The binder covers a surface of a bacterial cyclic nucleotide-binding domain-containing protein that is formed mainly by a long helix, with a shorter helix, a loop and nearby strands alongside. What is described here as an effect on binding is a computational prediction, and the structures too are computed rather than measured.

Target sequence: MKEEFRKFMSAYPFLNADEVDIIVEHTQLKTFKKGTILLREGDIAKECYAVIRGCVREYLLKDGLERTTAFFTEGHAVNSFSSYTNQIPSKHFLECAEDCLLTVGNQSLVDEMCDRIPRLNEFIRSEVEKDAGKLQERMAAFMTSSPEERFADLQENSPNLMNRVPQHQIASYLGVTPESLSRIKKRVHTKRK

Starting binder sequence: MRKFLKRLLRLLKQAIKNHVPDPEERKRLMRLYRRAKYQFDNSDDDFRIFAFIIYIFSEILEL

Backbone model:
Amino acid sequence: MKEEFRKFMSAYPFLNADEVDIIVEHTQLKTFKKGTILLREGDIAKECYAVIRGCVREYLLKDGLERTTAFFTEGHAVNSFSSYTNQIPSKHFLECAEDCLLTVGNQSLVDEMCDRIPRLNEFIRSEVEKDAGKLQERMAAFMTSSPEERFADLQENSPNLMNRVPQHQIASYLGVTPESLSRIKKRVHTKRK
Amino acid sequence: MRKFLKRLLRLLKQAIKNHVPDPEERKRLMRLYRRAKYQFDNSDDDFRIFAFIIYIFSEILEL
């Protein structure tokens, strides 16, 4: 686990070897099996995660049905951002969509690492800004786009995700039934030919 | 960051007006939007503002 994590962190060009060593020494790593619930709706998020290997799904319940709001893969920070940041009950579940290797941290640890590695703070701010841009696109698409357009966008932006997670979770993300997703996939495949 | 927050607030307002048909829920969500807008205009705590926008959008998705 530690060597896999060290190699992962060494890929970030803004970190030198001493800084990577500090991060590796102070970061807790855990494995989680597929289906593990990291956070439940109504809980206050005390922990944050980063995906070293695997996929975490964020979802909420609408009329008792799951509505997937995000997938997080290697290199992404994971938390219920509203709950974690404002210490309010989460509206989302976080679930391991496959077997995962995650970092496990909290605000105090992140603050300490950012104090010791100032460029890490800039990196975190940059990553949150990318997330805001992605949310802007999703909000616009939610209001105007068809399920076919949303599928095409997901396939373009996250091409490996389609093979990594169960199809009903993809359908949930798109706001369609699994049957509708199957028809959409067939239509998109036929048009590409 | 502040550029994206401004755009998100505009989109959030549009989502409430166009995708929340129940007048009572629309009024409630508009009050939440106005709180987020006030924080944006009067604070530089961008992470907390972003988190609040996410919360409001999640409320819309539950309807």
């Amino acid at each position: 686990m530690k060597e896999e994590f060290r190699k992962f962190m060494s890929a970030y060009p803004f970190l030198n070897a001493d800084e990577v060593d500090i991060i590796v020494e102070h970061t807790q790593l855990k494995t989680f099996k597929k289906g593990t619930i990291l956070l439940r709706e109504g809980d206050i998020a005390k922990e944050c995660y980063a995906v070293i290997r695997g996929c975490v799904r964020e979802y909420l319940l609408k009329d008792g049905l799951e509505r997937t709001t995000a997938f997080f893969t290697e290199g992404h920070a994971v938390n219920s951002f509203s709950s974690y940041t404002n210490q309010i009950p989460s509206k989302h579940f976080l679930e391991c969509a496959e077997d995962c290797l995650l970092t496990v941290g909290n605000q105090s640890l992140v603050d300490e690492m950012c104090d010791r590695i100032p460029r890490l703070n800039e990196f975190i701010r940059s990553e949150v800004e990318k997330d805001a841009g992605k949310l802007q696109e999703r909000m616009a698409a939610f209001m105007t786009s068809s399920p076919e357009e949303r599928f095409a966008d997901l396939q373009e932006n996250s091409p490996n995700l389609m093979n990594r997670v169960p199809q009903h979770q993809i359908a949930s993300y798109l706001g369609v039934t699994p049957e509708s997703l199957s028809r959409i996939k067939k239509r998109v495949h036929t048009k590409r030919k | 960051m502040r550029k994206f927050l401004k755009r998100l607030l505009r989109l959030l307002k549009q989502a409430i007006k166009n995708h929340v048909p129940d007048p009572e829920e629309r009024k409630r969500l508009m009050r939440l939007y106005r709180r987020a807008k006030y924080q944006f205009d009067n604070s530089d705590d961008d992470f907390r503002i972003f988190a609040f926008i996410i919360y409001i959008f999640s409320e819309i998705l539950e309807l």

The binder's first helix lies along the target's long helix, from Glu129 to Met143. Its third helix meets the same target helix and extends across target Phe81, Asn86 and Lys91 toward the strands. Each mutant is made from the baseline, the best design up to that point, and is compared with it.

The first mutant has arginine in place of Leu8, alanine in place of Leu11 and glutamate in place of Phe57. All three original residues touch the target's long helix: Leu8 at Ala132, Leu135 and Gln136, Leu11 at Gln136, Met139 and Met143, and Phe57 at Leu135, Met139 and Phe142. Predicted binding is greatly reduced, and the model cannot place the binder reliably. Two charges and a shortened side chain probably suit this largely nonpolar surface poorly, although their separate effects are unknown.

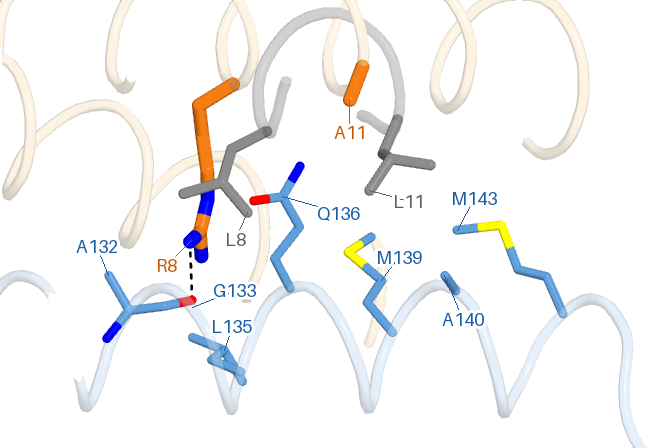
Arginine in place of Leu8 and alanine in place of Leu11 are shown near target Leu135, Gln136, Met139 and Met143, with old side chains gray, new ones orange and target residues blue, as in all close-ups. Throughout, dashed lines are the polar contacts of just the one model drawn; some don't hold up in repeat predictions, and the text doesn't count them.

The next mutant carries glutamine in place of His19, a first-helix residue that rests against target Phe142 and Met143. This change is predicted to be very harmful. No dependable binding arrangement emerges, so there are no new contacts to interpret. A flat ring may cover these nonpolar target side chains better than a flexible, polar amide does.

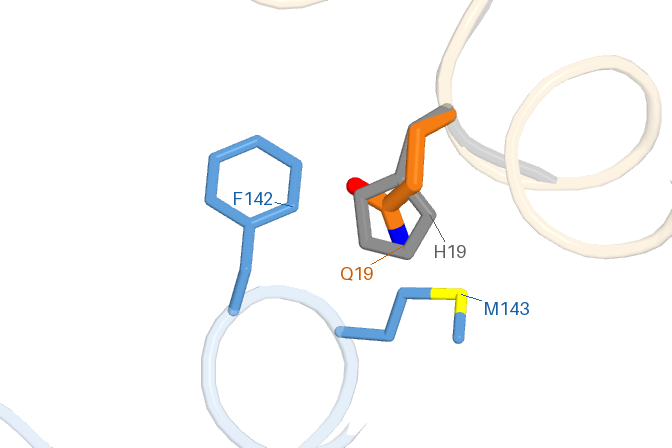
Glutamine in place of His19 is shown beside target Phe142 and Met143, with the mutant superimposed on the earlier design's pose.

In the third helix, tyrosine is tried in place of Ala51, whose methyl group sits against target Phe81, Ser82 and Thr85. The mutant comes out far behind in the prediction, and its position on the target is uncertain. The helix presumably approaches too closely here to admit a large, rigid ring.

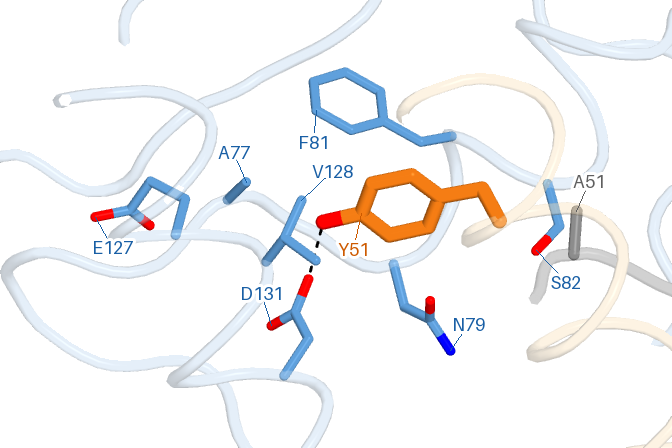
Tyrosine in place of Ala51 is shown with target residues including Asn79, Phe81, Ser82 and Val128.

Lysine in place of Arg48 is combined with glutamate in place of Ser58. Arg48 hydrogen bonds to target Asn86, while Ser58 touches target Lys91 and hydrogen bonds to target His92. Together the changes are predicted to be neutral, and they are not kept. Lys48 retains a backbone hydrogen bond to Asn86, and Glu58 lies against Lys91 and His92 while hydrogen bonding to target Ser82. One set of polar contacts seems to have been exchanged for another of similar value.

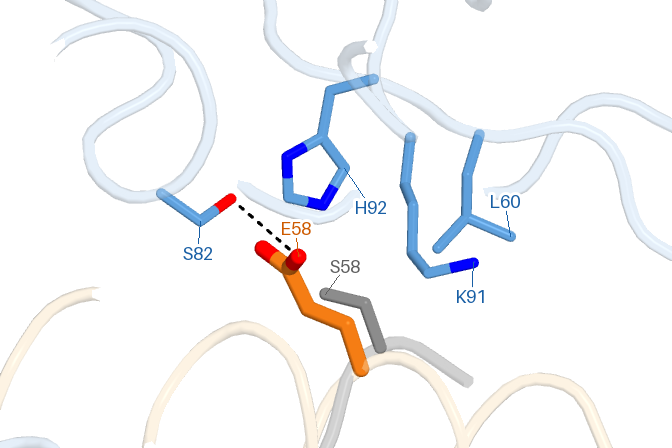
Glutamate in place of Ser58 is shown with target Leu60, Ser82, Lys91 and His92.

Another mutant has isoleucine in place of Ala15, which from the first helix reaches only target Met143. Predicted binding is greatly improved, and this mutant becomes the baseline. Ile15 contacts target Met139 and Phe142 as well as Met143. Neighboring binder residues adjust, with Leu8 gaining Met139, Leu12 losing it and Leu11 losing Met143. The branched hydrocarbon probably fills a nonpolar space that alanine leaves open.

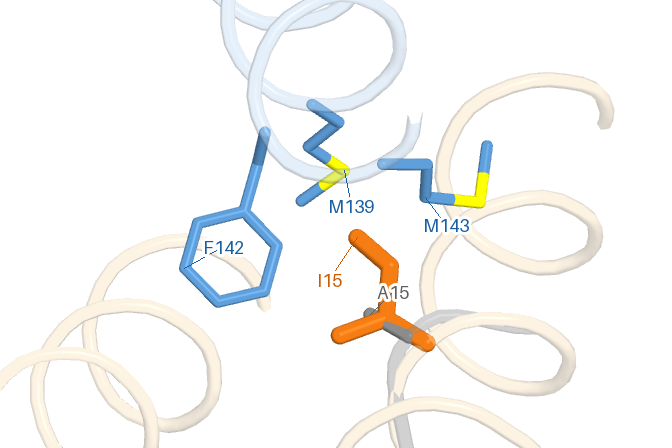
Isoleucine in place of Ala15 is shown with target Met139, Phe142 and Met143.

Threonine is then put in place of Ile15, at that same cluster of target Met139, Phe142 and Met143. The change is predicted to be strongly deleterious, leaving no trustworthy model of the complex. Threonine is branched like isoleucine, but it is shorter and carries a hydroxyl, which would probably be buried here without a good hydrogen-bonding partner.

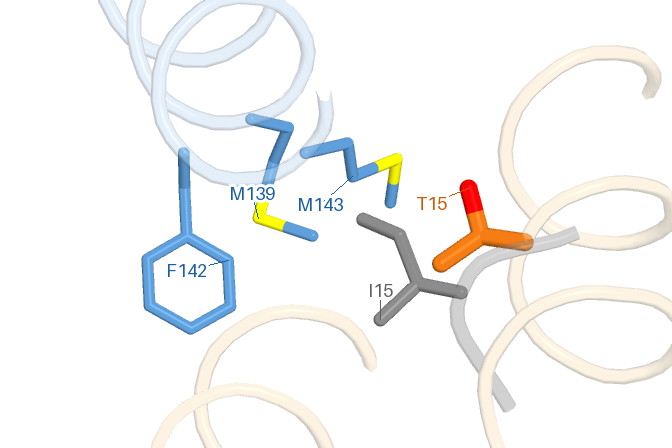
Threonine in place of Ile15 is shown with target Met139, Phe142 and Met143.

The following mutant has isoleucine in place of Phe4 and tryptophan in place of Phe57. Phe4 lies over target Glu129, Ala132 and Gly133, and Phe57 over target Leu135, Met139 and Phe142. The pair comes out ahead in the prediction, and both changes enter the baseline. Ile4 keeps Glu129 and Ala132 but not Gly133, and Trp57 has the same partners as the phenylalanine. Binder Phe50 loses target Leu135, and binder Arg48 loses some contact with target Thr85 and Asn86. The larger indole may cover its nonpolar patch more fully, but the contacts do not settle which change matters.

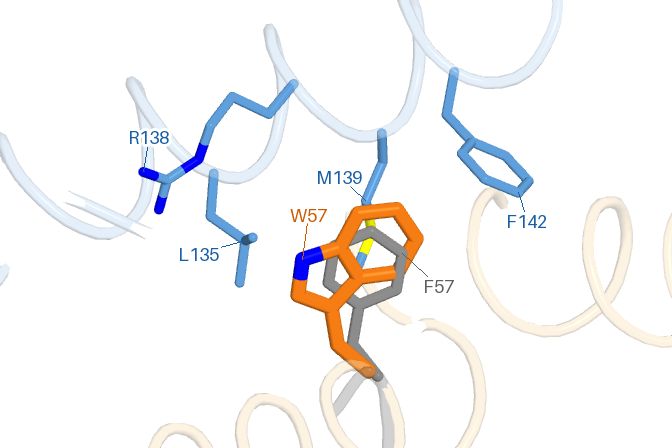
Tryptophan in place of Phe57 is shown with target Leu135, Arg138, Met139 and Phe142.

Glutamate in place of Leu8 is next paired with leucine in place of Glu62. Leu8 touches target Ala132, Leu135, Gln136 and Met139. Glu62, at the end of the third helix, touches target Leu60 and forms a salt bridge with target Lys91, but also lies near the like charge of target Glu41. Predicted binding is reduced, so the baseline stands. Glu8 hydrogen bonds to the backbone of Gln136 and still meets Met139, but leaves Ala132 and Leu135. Leu62 rests on Leu60 and makes a backbone hydrogen bond to target Lys62. Lost nonpolar packing at position 8 is a plausible cause, though this pair cannot establish it.

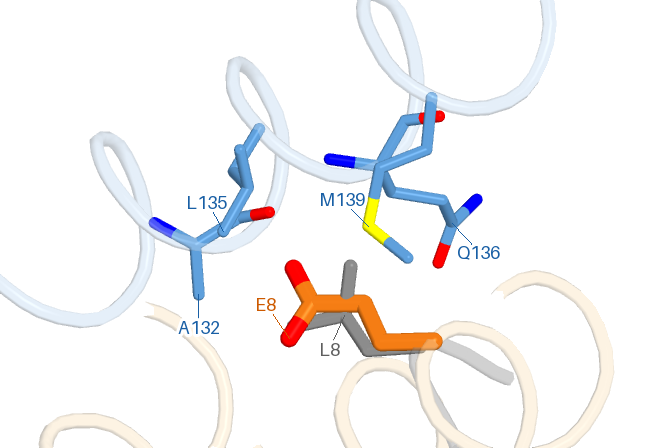
Glutamate in place of Leu8 is shown with target Ala132, Leu135, Gln136 and Met139.

Lysine in place of Arg48 is now tested alone, removing the side chain that hydrogen bonds to target Asn86. Predicted binding is essentially unchanged, and arginine stays. Lys48 only grazes target Thr85 and Asn86, which suggests that the hydrogen bond contributes little.

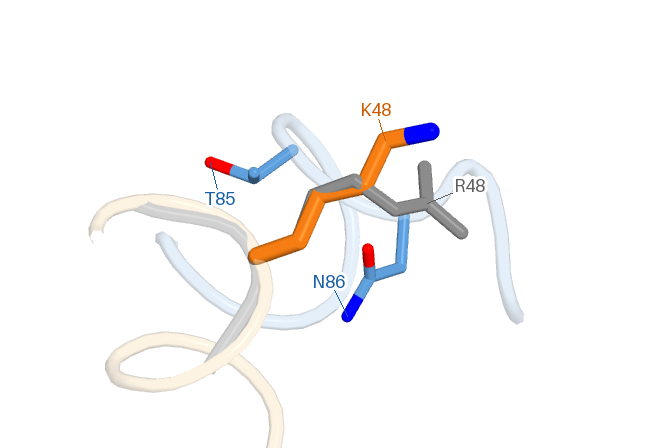
Lysine in place of Arg48 is shown with target Thr85 and Asn86.

A mutant of the third helix combines tyrosine in place of Phe47, threonine in place of Ile56 and leucine in place of Glu62. Phe47 contacts target Phe81, Arg125 and Val128, and Ile56 has no persistent partner on the target. Glu62 touches target Leu60, pairs with target Lys91 and sits near target Glu41. The combination is predicted to be beneficial, and all three changes are carried forward. Tyr47 keeps Phe81 and Val128 but not Arg125, while Thr56 likewise makes no lasting contact. Leu62 again lies on Leu60 with a backbone hydrogen bond to target Lys62, and binder Leu12 regains target Met139. Relief of the repulsion from Glu41 may offset the lost salt bridge, but no single change can be credited.

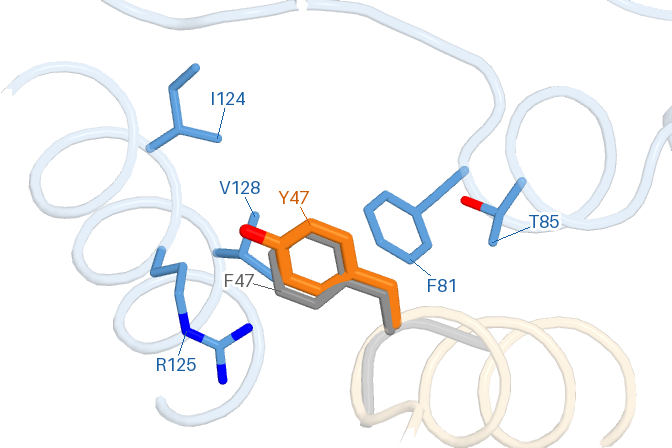
Tyrosine in place of Phe47 is shown with target Phe81, Thr85, Ile124, Arg125 and Val128.

Arginine in place of Leu8 returns, this time with phenylalanine in place of Leu62. Leu8 sits against target Ala132, Leu135, Gln136 and Met139, and Leu62 against target Leu60 and Lys62. This mutant falls far behind in the prediction, with no reliable placement on the target. Every mutant so far with a charge at position 8 has lost ground, consistent with a need for a nonpolar residue there, although each carries other changes too.

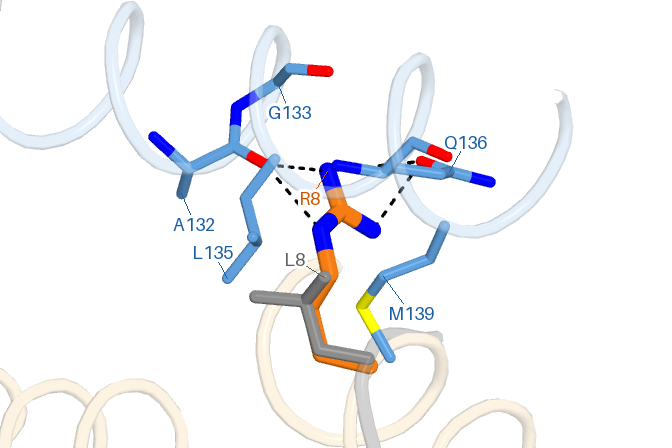
Arginine in place of Leu8 is shown with target Ala132, Gly133, Leu135, Gln136 and Met139.

Both ends of the binder are altered in a mutant with leucine in place of Ile4, histidine in place of Leu61 and alanine in place of Leu62. Ile4 touches target Glu129 and Ala132. Both original leucines touch target Leu60, and Leu62 also hydrogen bonds through its backbone to target Lys62. The set is predicted to be harmful and is discarded. Leu4 shifts toward target Gly133 and Gln136, keeping Ala132. His61 leaves Leu60 for target Thr69 and a backbone hydrogen bond to target Arg67, while Ala62 keeps Leu60 but loses the bond to Lys62. Thinner nonpolar coverage of Leu60 could be responsible, as could the shift at position 4.

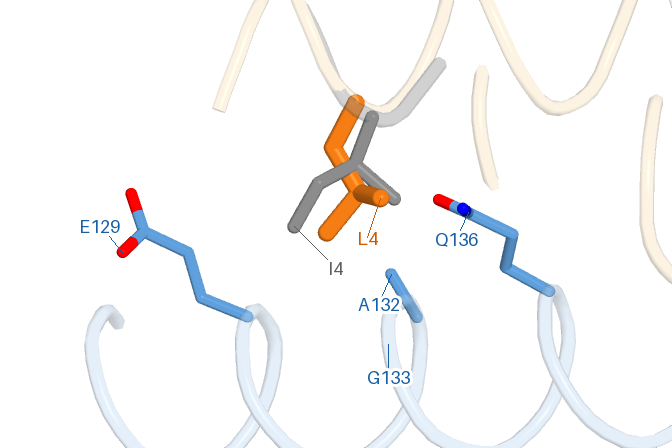
Leucine in place of Ile4 is shown with target Glu129, Ala132, Gly133 and Gln136.

Tyrosine in place of Ile15 is tried together with glutamate in place of Ala51. Ile15 contacts target Met139, Phe142 and Met143, and Ala51 contacts target Phe81, Ser82 and Thr85. In the prediction, the mutant comes out behind the baseline. Tyr15 reaches only Met143. Glu51 stays against Phe81 and hydrogen bonds to Thr85 and target Asn86, but binder Tyr47 loses Phe81. Glutamate may bend toward the polar rim in a way that tyrosine at position 51 cannot, yet its new bonds apparently do not compensate for the packing lost in this mutant.

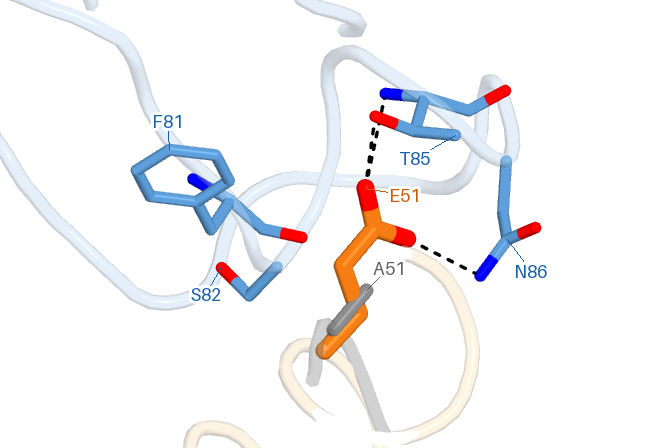
Glutamate in place of Ala51 is shown with target Phe81, Ser82, Thr85 and Asn86.

A single change puts arginine in place of Phe50, whose ring lies among target Phe81, Val128, Asp131 and Ala132. It is predicted to be deleterious. Arg50 retains only Phe81 and Val128, and forms no salt bridge with the nearby Asp131. Binder Tyr47 and Ala51 also lose Phe81, and binder Leu8 loses Ala132. The phenyl ring therefore seems to support the packing around it in a way that a flexible, charged chain does not.

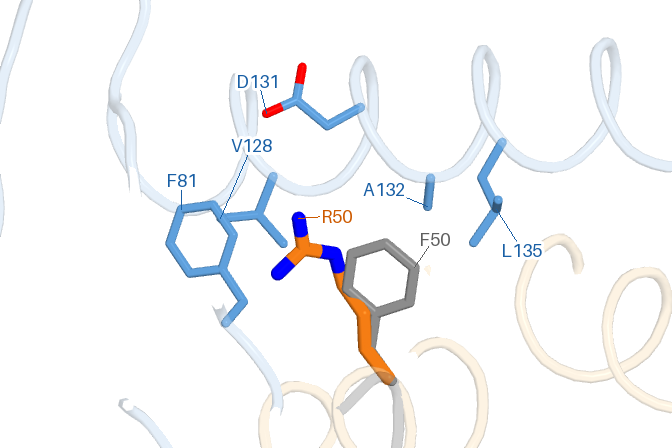
Arginine in place of Phe50 is shown with target Phe81, Val128, Asp131, Ala132 and Leu135.

Tyrosine is introduced in place of Phe52, a third-helix residue that only brushes target Asn86. The change is predicted to be harmless but brings no gain, and it is not adopted. Tyr52 is just as peripheral, so its hydroxyl probably has little to engage.

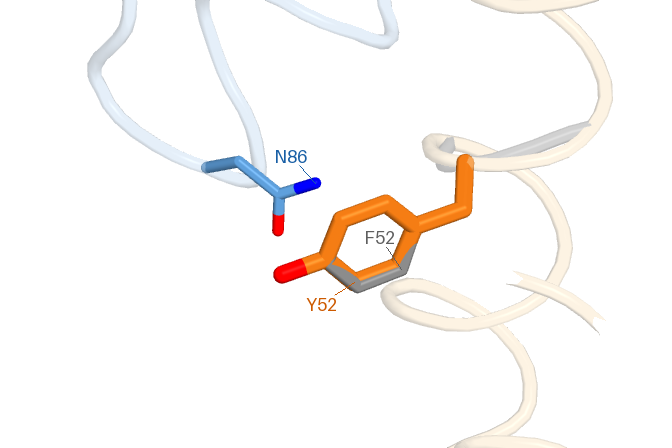
Tyrosine in place of Phe52 is shown near target Asn86.

Back in the first helix, lysine in place of Leu12 accompanies leucine in place of Ile15. Both original residues touch target Met139, and Ile15 also meets target Phe142 and Met143. Predicted binding is sharply reduced. Lys12 scarcely reaches Met139, whereas Leu15 keeps the partners of isoleucine. Farther away, binder Trp57 loses Phe142, and binder Arg28 comes near the like charge of target Lys91. A charge beside the nonpolar cluster, the different branching of leucine, or both may disturb the fit.

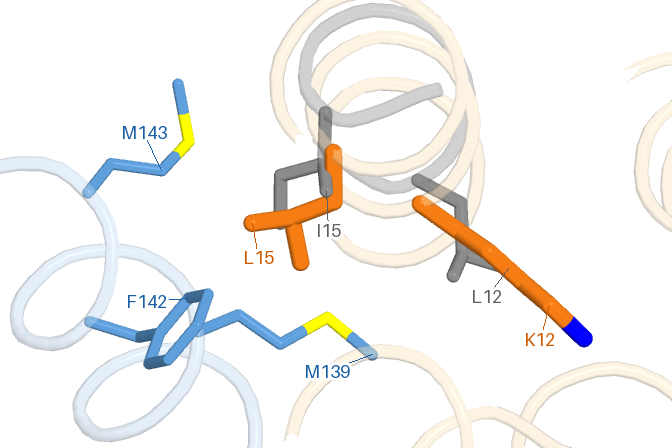
Leucine in place of Ile15 and lysine in place of Leu12 are shown with target Met139, Phe142 and Met143.

Phenylalanine is tried in place of His19, which in this baseline touches only target Met143. The change is predicted to be neutral, so histidine remains. Phe19 reaches target Phe142 as well as Met143, without evident benefit. Taken with the glutamine mutant, made on an earlier baseline, this suggests that a flat ring suits the position whether it is polar or not.

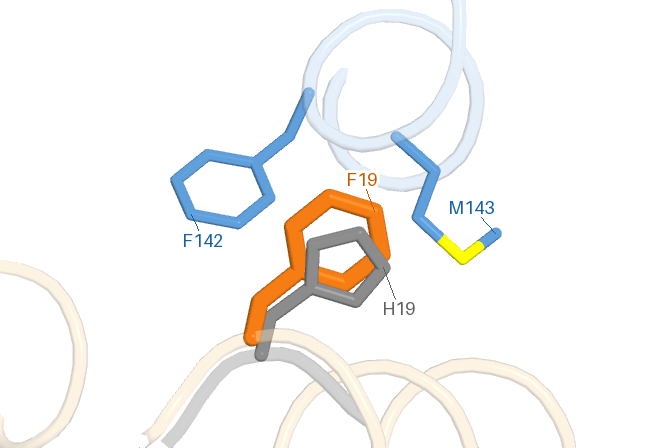
Phenylalanine in place of His19 is shown with target Phe142 and Met143.

The best design overall has isoleucine in place of both Phe4 and Ala15, tyrosine in place of Phe47, threonine in place of Ile56, tryptophan in place of Phe57 and leucine in place of Glu62. Its predicted binding is greatly improved over the start, and its interface is modelled with confidence.

Final binder sequence: MRKILKRLLRLLKQIIKNHVPDPEERKRLMRLYRRAKYQFDNSDDDYRIFAFIIYTWSEILLL

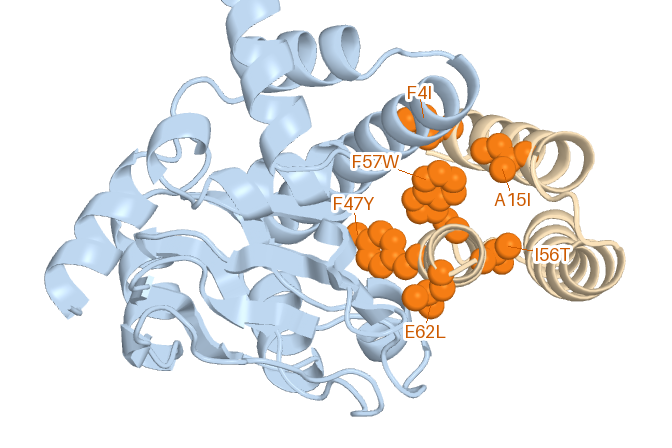
The whole final complex is shown with the target pale blue, the binder pale orange and the side chains that differ from the start as orange spheres.

The predictions favor close nonpolar packing against the target's long helix, above all at Met139, Phe142 and Met143. The clearest preference is for isoleucine at binder position 15, supported by a ring at 19 and, on the evidence of combined changes, leucines at 8, 11 and 12 and a large aromatic at 57. Around target Phe81 and Val128, they favor phenylalanine at binder position 50 and a small residue at 51, with an aromatic retained at 47. Leucines at binder positions 61 and 62 appear to suit target Leu60, while positions 48, 52 and 58 accept the changes tried without gain. The predictions argue against charges within the nonpolar patches, threonine at 15, glutamine at 19, a bulky ring at 51, and giving up packing in exchange for new hydrogen bonds.